The target is histidinol-phosphate aminotransferase from Selenomonadaceae, an enzyme of histidine biosynthesis. Its site is a mostly helical surface near the C-terminus, mixing nonpolar patches with charged side chains.

Target sequence: MSRFISERYVNMAPYIPGEQPKDSHFIKLNANETACPPSPKVLEVLASSRMNNLGRYTDPSSMELKKAIAQNYNLKTDQIITGNGSDELLGYIFLTFFERSRICYPDITYGFYKTLADAFAIDQQEIPLKQDFHVDINAYIKSDRHIILANPNAPTGYVLPVSQIEKIVAAKPDRLVVIDEAYIDYGNESCIPLINKYDNLLVIHTMSKSRNLAGAHIGYCLGHKTLIKDLENMRGVLNPFNLSDINMAVGTAAIYDKDYLKSSIDAIIETRDYTTEALRKLDFYVLSSHTNFIFVSHPWLSAAEYNAQLRNLGILARHYNSPERIKNFLRITIGTKEEMAAVIAATKKILLKIAA

Starting binder, a 78-residue miniprotein: MINFFEILKFLSKEERKKLLKQISKMTKKELKKFLKEAIKEEDDGKIDEEWLKLDVKAEFEIAEEFLKDNGLKLKKDK

A model of the two together, with the target as the first chain:
């Protein structure tokens, strides 16, 4: 640590991403990304003459992409801000609305919320998930704190219906509710339409999951125009040309390709459901996921041992050392049918070897 | 109506050896047919053909590995 660091940041702890193997031999199922390509329309843009324009600054308003998003969700462009993944937009939200204020979020959720709250010295409360891993909705209805919820939630995969989100939003209009919908596209109803009813709601999306664009890192946030204006002002302070012209074009193409999105989603849901049933037949407890991952436990094979053995067989999954109540669970991304067949086969090998 | 590898987890070490010795009397073709029928029966014949092909390949590879670990191998196809 240099002697020049601001005292405020001497104890900051960055988010640790999942293992990034240097060998290409691993089936990588630890970060909810995919081996599948993005939309053919995205690939067409990347091969187009549009790439000849990189000597010029991007449109600082990202209007091309905002228009595509607005059309897709029947919104206006002043209800939208775009960014370099949802993580950049989370940073703007935490700085703009949560700094010098109070927030709450679940104890078992996306780890980046705690990373940001710690870094910005935000008064944070972690509210335990219920014993069955569902969100304790009543705690959020009663809270005066600003709220951030992943819905569907990771690593559990559970989703709240829009009616329950609305109860939280409506209960206390003087605190902000942020809903992170990174996994919403996997068969779930979005709460986006509620932004036309409430001025204390922000909804965050990413192209990293359902649109197969994790490597581009494109995100957007939707909300009442007054909230979006505040975020655009923060963006103008920190990075006024934040979204590259490449990603503006790529994101626009991805939004327009609804057919590829649907086919990609349907393939993941089918593969998830098959994998879930296959693991349950092997005596796994598998939470009923509404995402592109599953959260699994076995009655006599510890998650730590299962994870280590999967890695020995060339498969990377995500294991959590804390909190204690999830230490015996493993999160496994849903990949291709071939990848999940390999997971099932590896699991059978592991169970047979240990039972001997 | 027997799922072969489901049963192995309930067998003693000696019972497994006896079963593997009987399996070693099969050809590769015969074992693949047996595994295919067992997987179909477990799923009540509802399994997608692509998944079936992947599962048969995987269980066959497990069976060959388990046979090798016990000093056994399948008969050659004719």
């Amino acid at each position: 640590m240099s002697r020049f660091i601001s005292e405020r940041y001497v104890n900051m702890a960055p988010y640790i991403p999942g293992e990034q193997p240097k060998d290409s031999h691993f089936i990588k199922l630890n970060a909810n990304e995919t081996a599948c390509p993005p939309s053919p329309k995205v690939l067409e843009v990347l091969a187009s003459s549009r790439m000849n324009n990189l000597g010029r600054y991007t449109d600082p308003s990202s209007m091309e992409l905002k228009k595509a998003i607005a059309q897709n969700y029947n919104l206006k462009t002043d209800q939208i801000i775009t960014g370099n993944g949802s993580d950049e937009l989370l940073g703007y939200i935490f700085l703009t609305f949560f700094e010098r204020s109070r927030i709450c979020y679940p104890d078992i959720t996306y780890g980046f919320y705690k990373t940001l709250a710690d870094a910005f010295a935000i008064d944070q409360q972690e509210i335990p998930l219920k014993q069955d891993f569902h969100v304790d909705i009543n705690a959020y209805i009663k809270s005066d704190r600003h709220i951030i919820l992943a819905n569907p939630n990771a690593p559990t995969g559970y989703v709240l219906p829009v009616s329950q989100i609305e109860k939280i939003v409506a209960a206390k209009p003087d605190r902000l509710v942020v809903i992170d919908e990174a996994y919403i596209d996997y068969g779930n109803e979005s709460c986006i339409p509620l932004i036309n009813k409430y001025d204390n709601l922000l909804v965050i999306h990413t192209m990293s999951k359902s649109r197969n664009l994790a490597g581009a890192h494109i995100g957007y946030c939707l909300g009442h125009k007054t909230l979006i204006k505040d975020l655009e002002n923060m963006r103008g302070v920190l990075n006024p040309f934040n979204l590259s012209d490449i990603n503006m074009a790529v994101g626009t193409a991805a939004i327009y390709d609804k057919d590829y999105l649907k086919s990609s989603i349907d393939a993941i849901i089918e593969t998830r459901d098959y994998t879930t049933e296959a693991l349950r037949k092997l005596d796994f407890y598998v939470l009923s996921s509404h995402t592109n991952f599953i959260f699994v436990s076995h009655p006599w094979l510890s998650a730590a041992e299962y994870n280590a053995q999967l890695r020995n067989l060339g498969i990377l999954a995500r294991h959590y050392n804390s909190p204690e109540r999830i230490k015996n669970f493993l999160r496994i991304t849903i990949g291709t049918k071939e990848e999940m067949a390999a997971v099932i086969a590896a699991t059978k090998k592991i169970l047979l070897k240990i039972a001997a | 109506m027997i799922n072969f590898f489901e049963i192995l987890k309930f067998l003693s070490k000696e019972e497994r050896k006896k079963l593997l010795k009987q399996i070693s009397k099969m050809t590769k073709k015969e074992l693949k047919k047996f595994l295919k029928e067992a997987i179909k029966e477990e799923d009540d014949g509802k399994i997608d053909e692509e998944w079936l092909k992947l599962d048969v390949k995987a269980e066959f590879e497990i069976a060959e590995e388990f046979l090798k670990d016990n000093g056994l191998k399948l008969k050659k196809d004719k």

All structures and binding effects here are computed, and none is measured in a laboratory. Each candidate mutates the incumbent, the best binder so far, and is compared with it.

Problem: What does p.Arg16Glu + p.Leu54Ile do, in the binder's second and fourth helices?

Solution: The modelled interface deteriorates, and the incumbent stays. Binder Arg16 normally hydrogen-bonds to the backbone of target Leu352, while Leu54 rests against target Lys337, Glu338 and Ala341. Glutamate cannot donate that bond, and isoleucine branches closer to the backbone. Either could matter, but the candidate has no reliable pose to inspect.

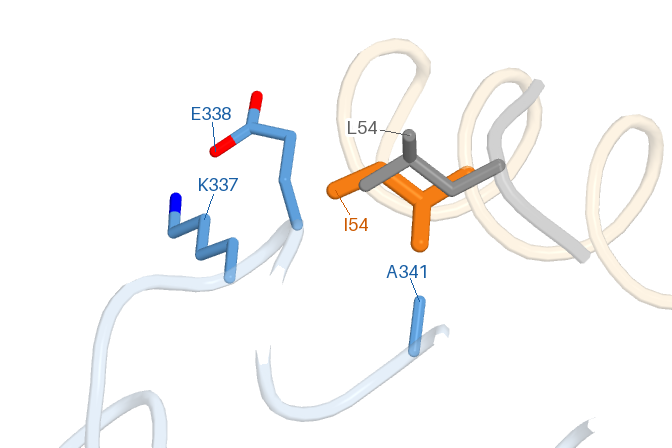
The p.Leu54Ile site beside target Lys337, Glu338 and Ala341, with the old side chain gray, the new one orange and the target's residues blue. Each close-up shows one of several predicted models, with close polar atoms joined by dashes; the text goes by what most predictions agree on, which may be fewer bonds.

Problem: How does p.Glu42Ala, in the third helix, fare?

Solution: The prediction is essentially unchanged, and the mutation is not kept. Glu42 only grazes target Lys281, which may make its charge dispensable, though the candidate's placement is uncertain.

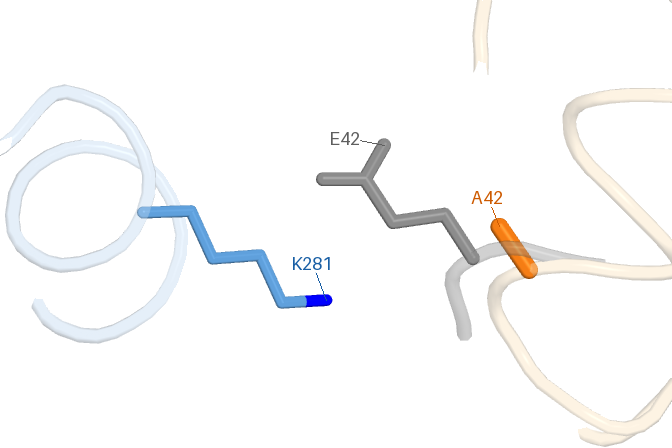
The p.Glu42Ala site near target Lys281.

Problem: What follows from p.Phe5Tyr + p.Asp55Glu, in the first and fourth helices?

Solution: The modelled interface improves, giving a new incumbent. Tyr5 keeps phenylalanine's contact with target Leu352, adds target Leu282 and Leu351, and hydrogen-bonds to target Asp283. The longer Glu55 preserves aspartate's hydrogen bond to target Tyr274 and also lies against that residue. Both plausibly contribute.

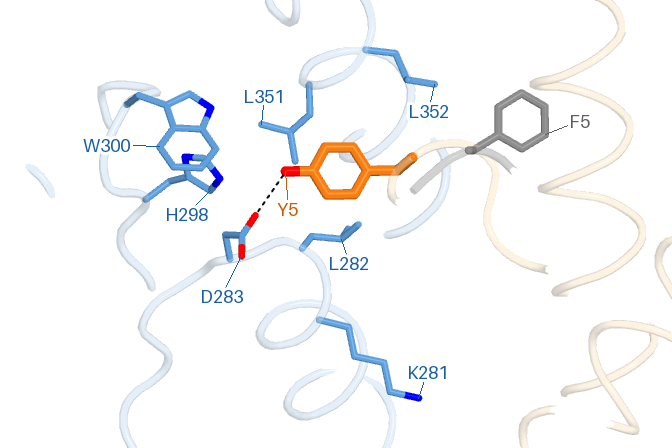
The p.Phe5Tyr site with target Leu282, Asp283, Leu351 and Leu352.

Problem: What happens with p.Ala58Gly, midway along the fourth helix?

Solution: It is predicted to be strongly advantageous and is carried forward. Alanine and glycine both merely brush target Ala345, but binder Phe66 now meets target Leu352. Glycine usually destabilizes helices, yet removing the methyl group may let this one settle better against the target.

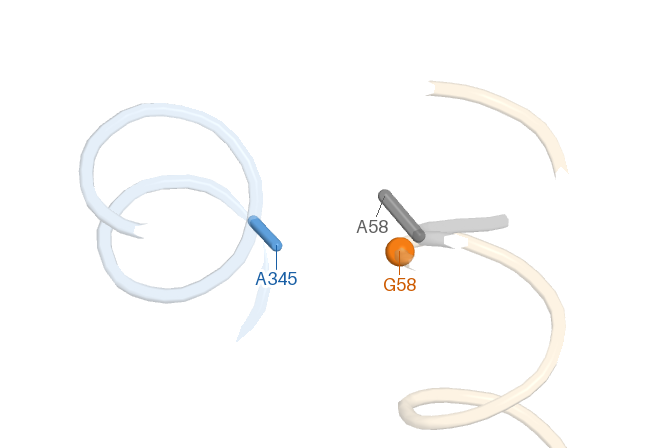
The p.Ala58Gly site opposite target Ala345.

Problem: How does p.Lys9Met + p.Leu11Met + p.Lys46Asn, spanning the first helix and two loops, compare?

Solution: This combination is predicted to be damaging and is dropped. Position 9 trades a salt bridge with target Asp283 for packing against target Leu352 and Ala355. Loop positions 11 and 46 make no lasting contact before or after, while binder Glu65 loses its salt bridge to target Lys353. No single mutation can be blamed.

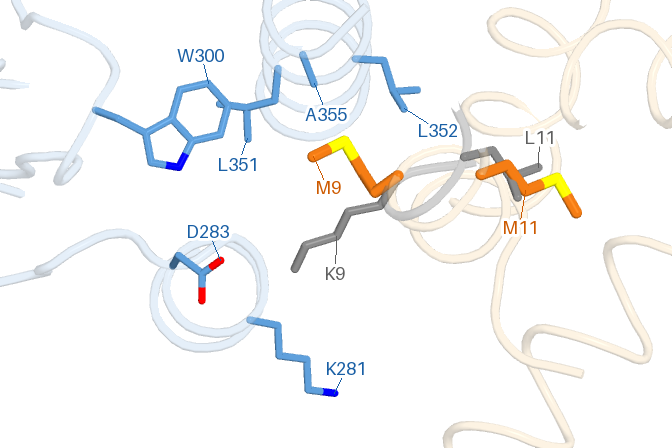
The p.Lys9Met and p.Leu11Met sites, with target Asp283, Leu352 and Ala355.

Problem: What does p.Glu65Asp do, toward the end of the fourth helix?

Solution: It is predicted to be tolerated, without displacing the incumbent. Glutamate pairs with target Lys349 and Lys353, whereas the shorter aspartate reaches only Lys349. The Lys353 bridge appears to add little.

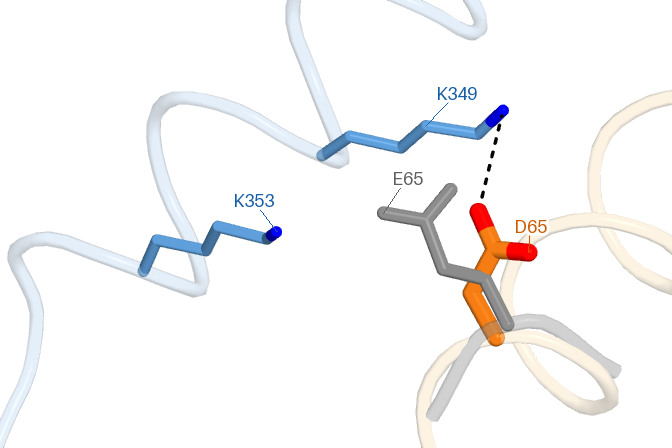
The p.Glu65Asp site with target Lys349 and Lys353.

Problem: What comes of p.Arg16Lys + p.Asp43Leu + p.Trp51Glu, in the second, third and fourth helices?

Solution: The modelled interface deteriorates sharply, and the candidate is discarded with no dependable pose. In the incumbent, Arg16 bonds to the backbone of target Leu352, Asp43 skims target Lys281, and Trp51 covers target Thr271, Tyr274, Lys337 and Ala341. Replacing that broad ring with a charge is the likeliest cause, though it is not isolated.

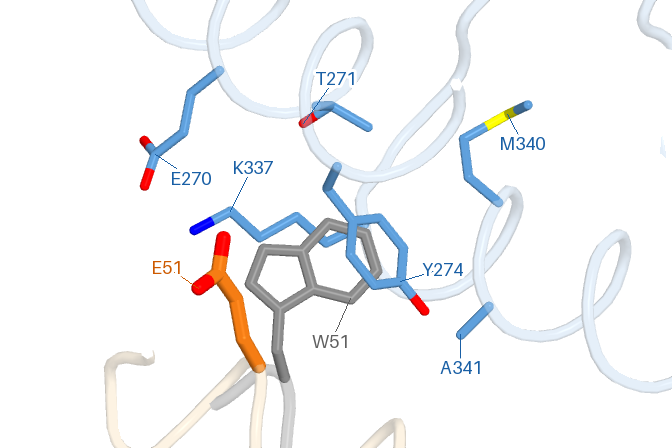
The p.Trp51Glu site among target Glu270, Thr271, Tyr274, Lys337 and Ala341.

Problem: How does p.Tyr5Arg + p.Asp43Glu + p.Ile62Val, in the first, third and fourth helices, turn out?

Solution: The set is predicted to be damaging, so the incumbent holds. Arg5 gives up tyrosine's packing on target Leu282, Lys348 and Leu352 and brings positive charge near target Lys281 and Lys348. That probably outweighs a new salt bridge from Glu43 to target Lys281. Val62 retains isoleucine's contacts with target Lys348 and Lys349 and adds target Ala345.

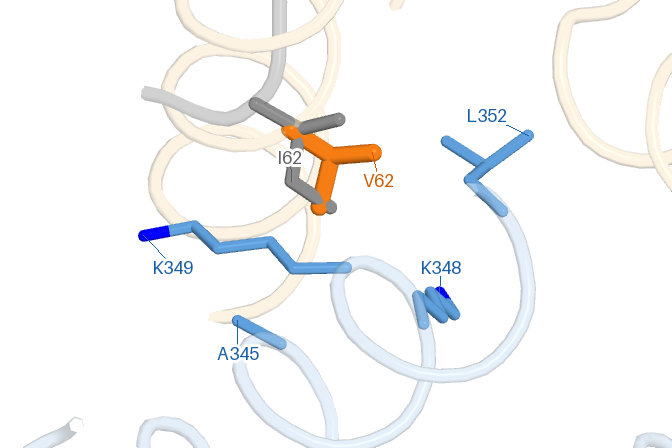
The p.Ile62Val site with target Ala345, Lys348 and Lys349.

Problem: What about p.Lys9Met + p.Asp43His + p.Glu61Ser, in those same helices?

Solution: The modelled interface improves, and all three mutations are adopted. Met9 again gives up the bridge to target Asp283, now nestling against target Trp300, Leu352 and Ala355. His43, like aspartate, hardly touches the target. Ser61 hydrogen-bonds to target Lys349, where glutamate had no stable contact. Since Met9 also appears in a losing candidate, its companions seem to matter.

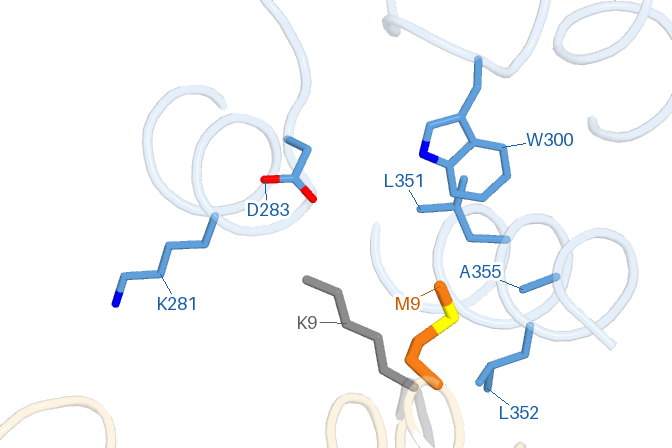
The p.Lys9Met site with target Asp283, Trp300, Leu352 and Ala355.

Problem: What is the effect of p.Ile47Tyr + p.Leu54His, in the fourth helix and the loop before it?

Solution: The pair is predicted to be severely damaging and is rejected, with no trustworthy pose. Ile47 only glances off target Tyr274, but Leu54 fits against target Lys337, Glu338 and Ala341. A polar ring may suit that spot poorly, although the bulkier Tyr47 could also interfere.

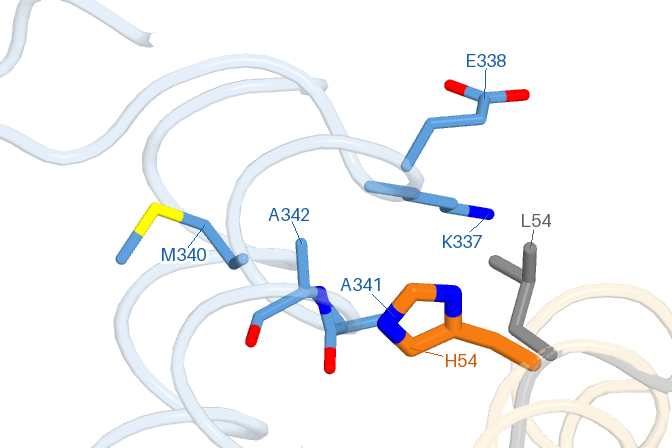
The p.Leu54His variant laid onto the earlier design's pose, beside target Lys337, Glu338 and Ala341.

Problem: How does the fourth helix respond to p.Lys53Asp + p.Glu65Asp + p.Phe66Leu?

Solution: The modelled interface holds about level, and the incumbent remains. Position 53 stays clear of the target, Asp65 keeps the bridge to target Lys349, and Leu66 loses phenylalanine's contact with target Leu352. Binder Trp51 also parts from target Ala341, and binder Glu55 from target Lys348. The contacts do not explain why these losses cost so little.

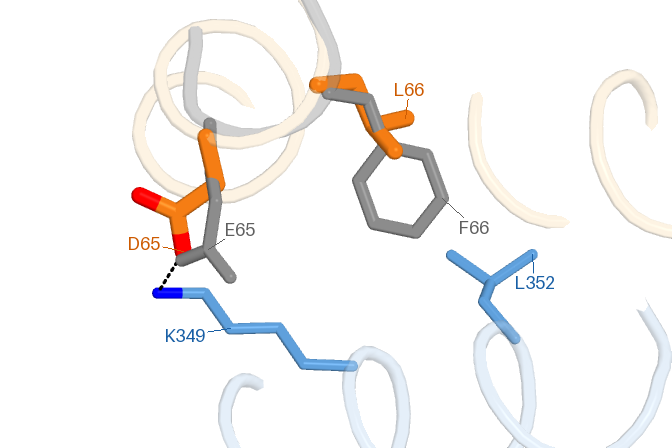
The p.Glu65Asp and p.Phe66Leu sites with target Lys349 and Leu352.

Problem: What does p.Trp51Tyr do, early in the fourth helix?

Solution: The modelled interface deteriorates greatly, so tryptophan stays. Tyrosine retains a hydrogen bond to target Glu270 and packing on target Tyr274 and Lys337, but misses target Thr271 and Ala341. Binder Glu55 also loses its bridge to target Lys348. This lone mutation suggests that the position needs tryptophan's larger surface.

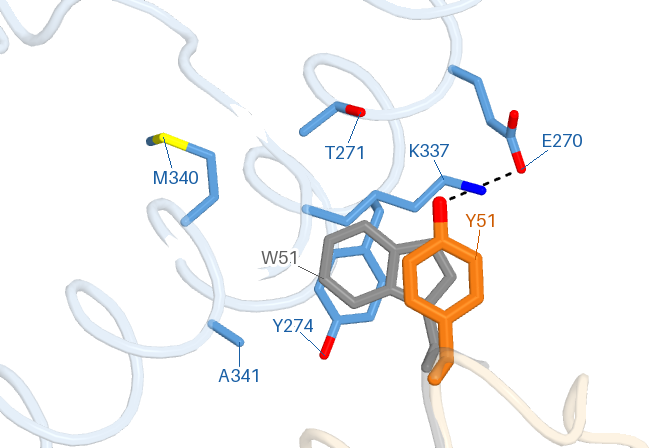
The p.Trp51Tyr site among target Glu270, Thr271, Tyr274, Lys337 and Ala341.

Problem: Where does p.Leu20Ala + p.Glu65Asp + p.Leu67Met, in the second and fourth helices, lead?

Solution: The trio is predicted to be advantageous and becomes the incumbent. Positions 20 and 67 have no persistent target contact before or after, and Asp65 still pairs with target Lys349. Binder Arg16 and Phe66 actually lose their hold on target Leu352, so the contacts leave this gain unexplained.

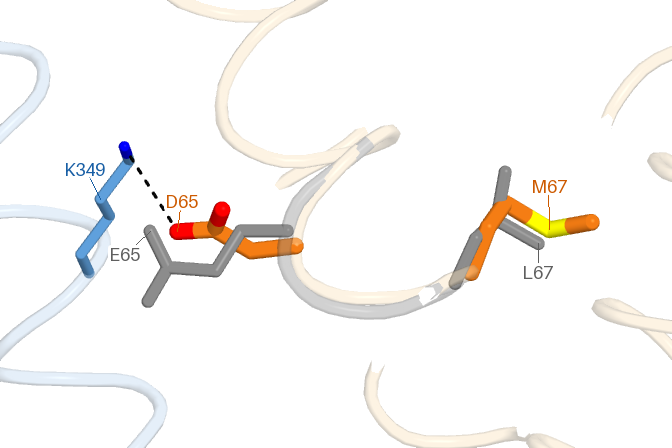
The p.Glu65Asp and p.Leu67Met sites with target Lys349.

Problem: What results from p.Arg16Trp + p.Glu55Lys + p.Asp65Lys, also in the second and fourth helices?

Solution: This is predicted to be highly damaging and is set aside, lacking a credible pose. Arg16 only skirts the target, but Glu55 engages target Tyr274 and Lys348, and Asp65 pairs with target Lys349. Reversing both charges probably turns attraction into repulsion, though Trp16 may contribute.

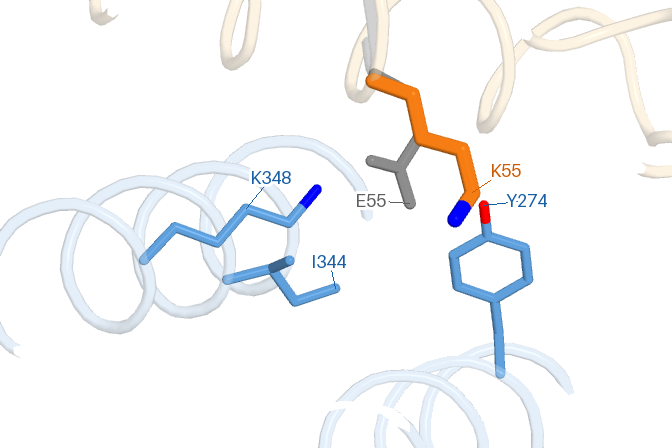
The p.Glu55Lys variant laid onto the earlier design's pose, beside target Tyr274, Ile344 and Lys348.

The best design carries p.Phe5Tyr + p.Lys9Met + p.Leu20Ala + p.Asp43His + p.Asp55Glu + p.Ala58Gly + p.Glu61Ser + p.Glu65Asp + p.Leu67Met. Its modelled interface is confidently placed and greatly improved over the start.

Final binder: MINFYEILMFLSKEERKKLAKQISKMTKKELKKFLKEAIKEEHDGKIDEEWLKLEVKGEFSIAEDFMKDNGLKLKKDK

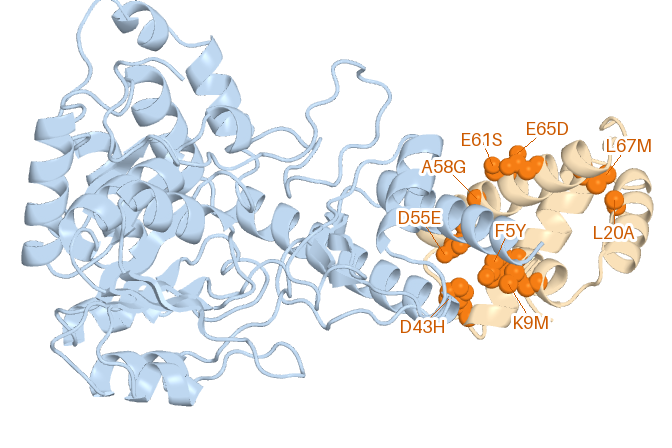
The whole final complex, with the target pale blue, the binder pale orange and side chains that differ from the start as orange spheres.

The predictions favor a binder that covers two nonpolar patches. Its Trp51 and Leu54 sit around target Ala341, with the tryptophan reaching target Tyr274, while its Tyr5, Leu8 and Met9 gather around target Leu352. Between these patches, glycine is favored over alanine at binder position 58, and Ile62 lies against target Lys348 and Lys349. Acidic side chains at binder positions 50, 55, 59 and 65 meet target Lys337, Lys348 and Lys349, supported by a hydrogen bond from binder Ser61.

The clearest thing to avoid is shrinking binder Trp51. On evidence from combined mutations, the predictions also disfavor replacing binder Leu54 or putting positive charge at binder positions 5, 55 and 65, close to the target's lysines.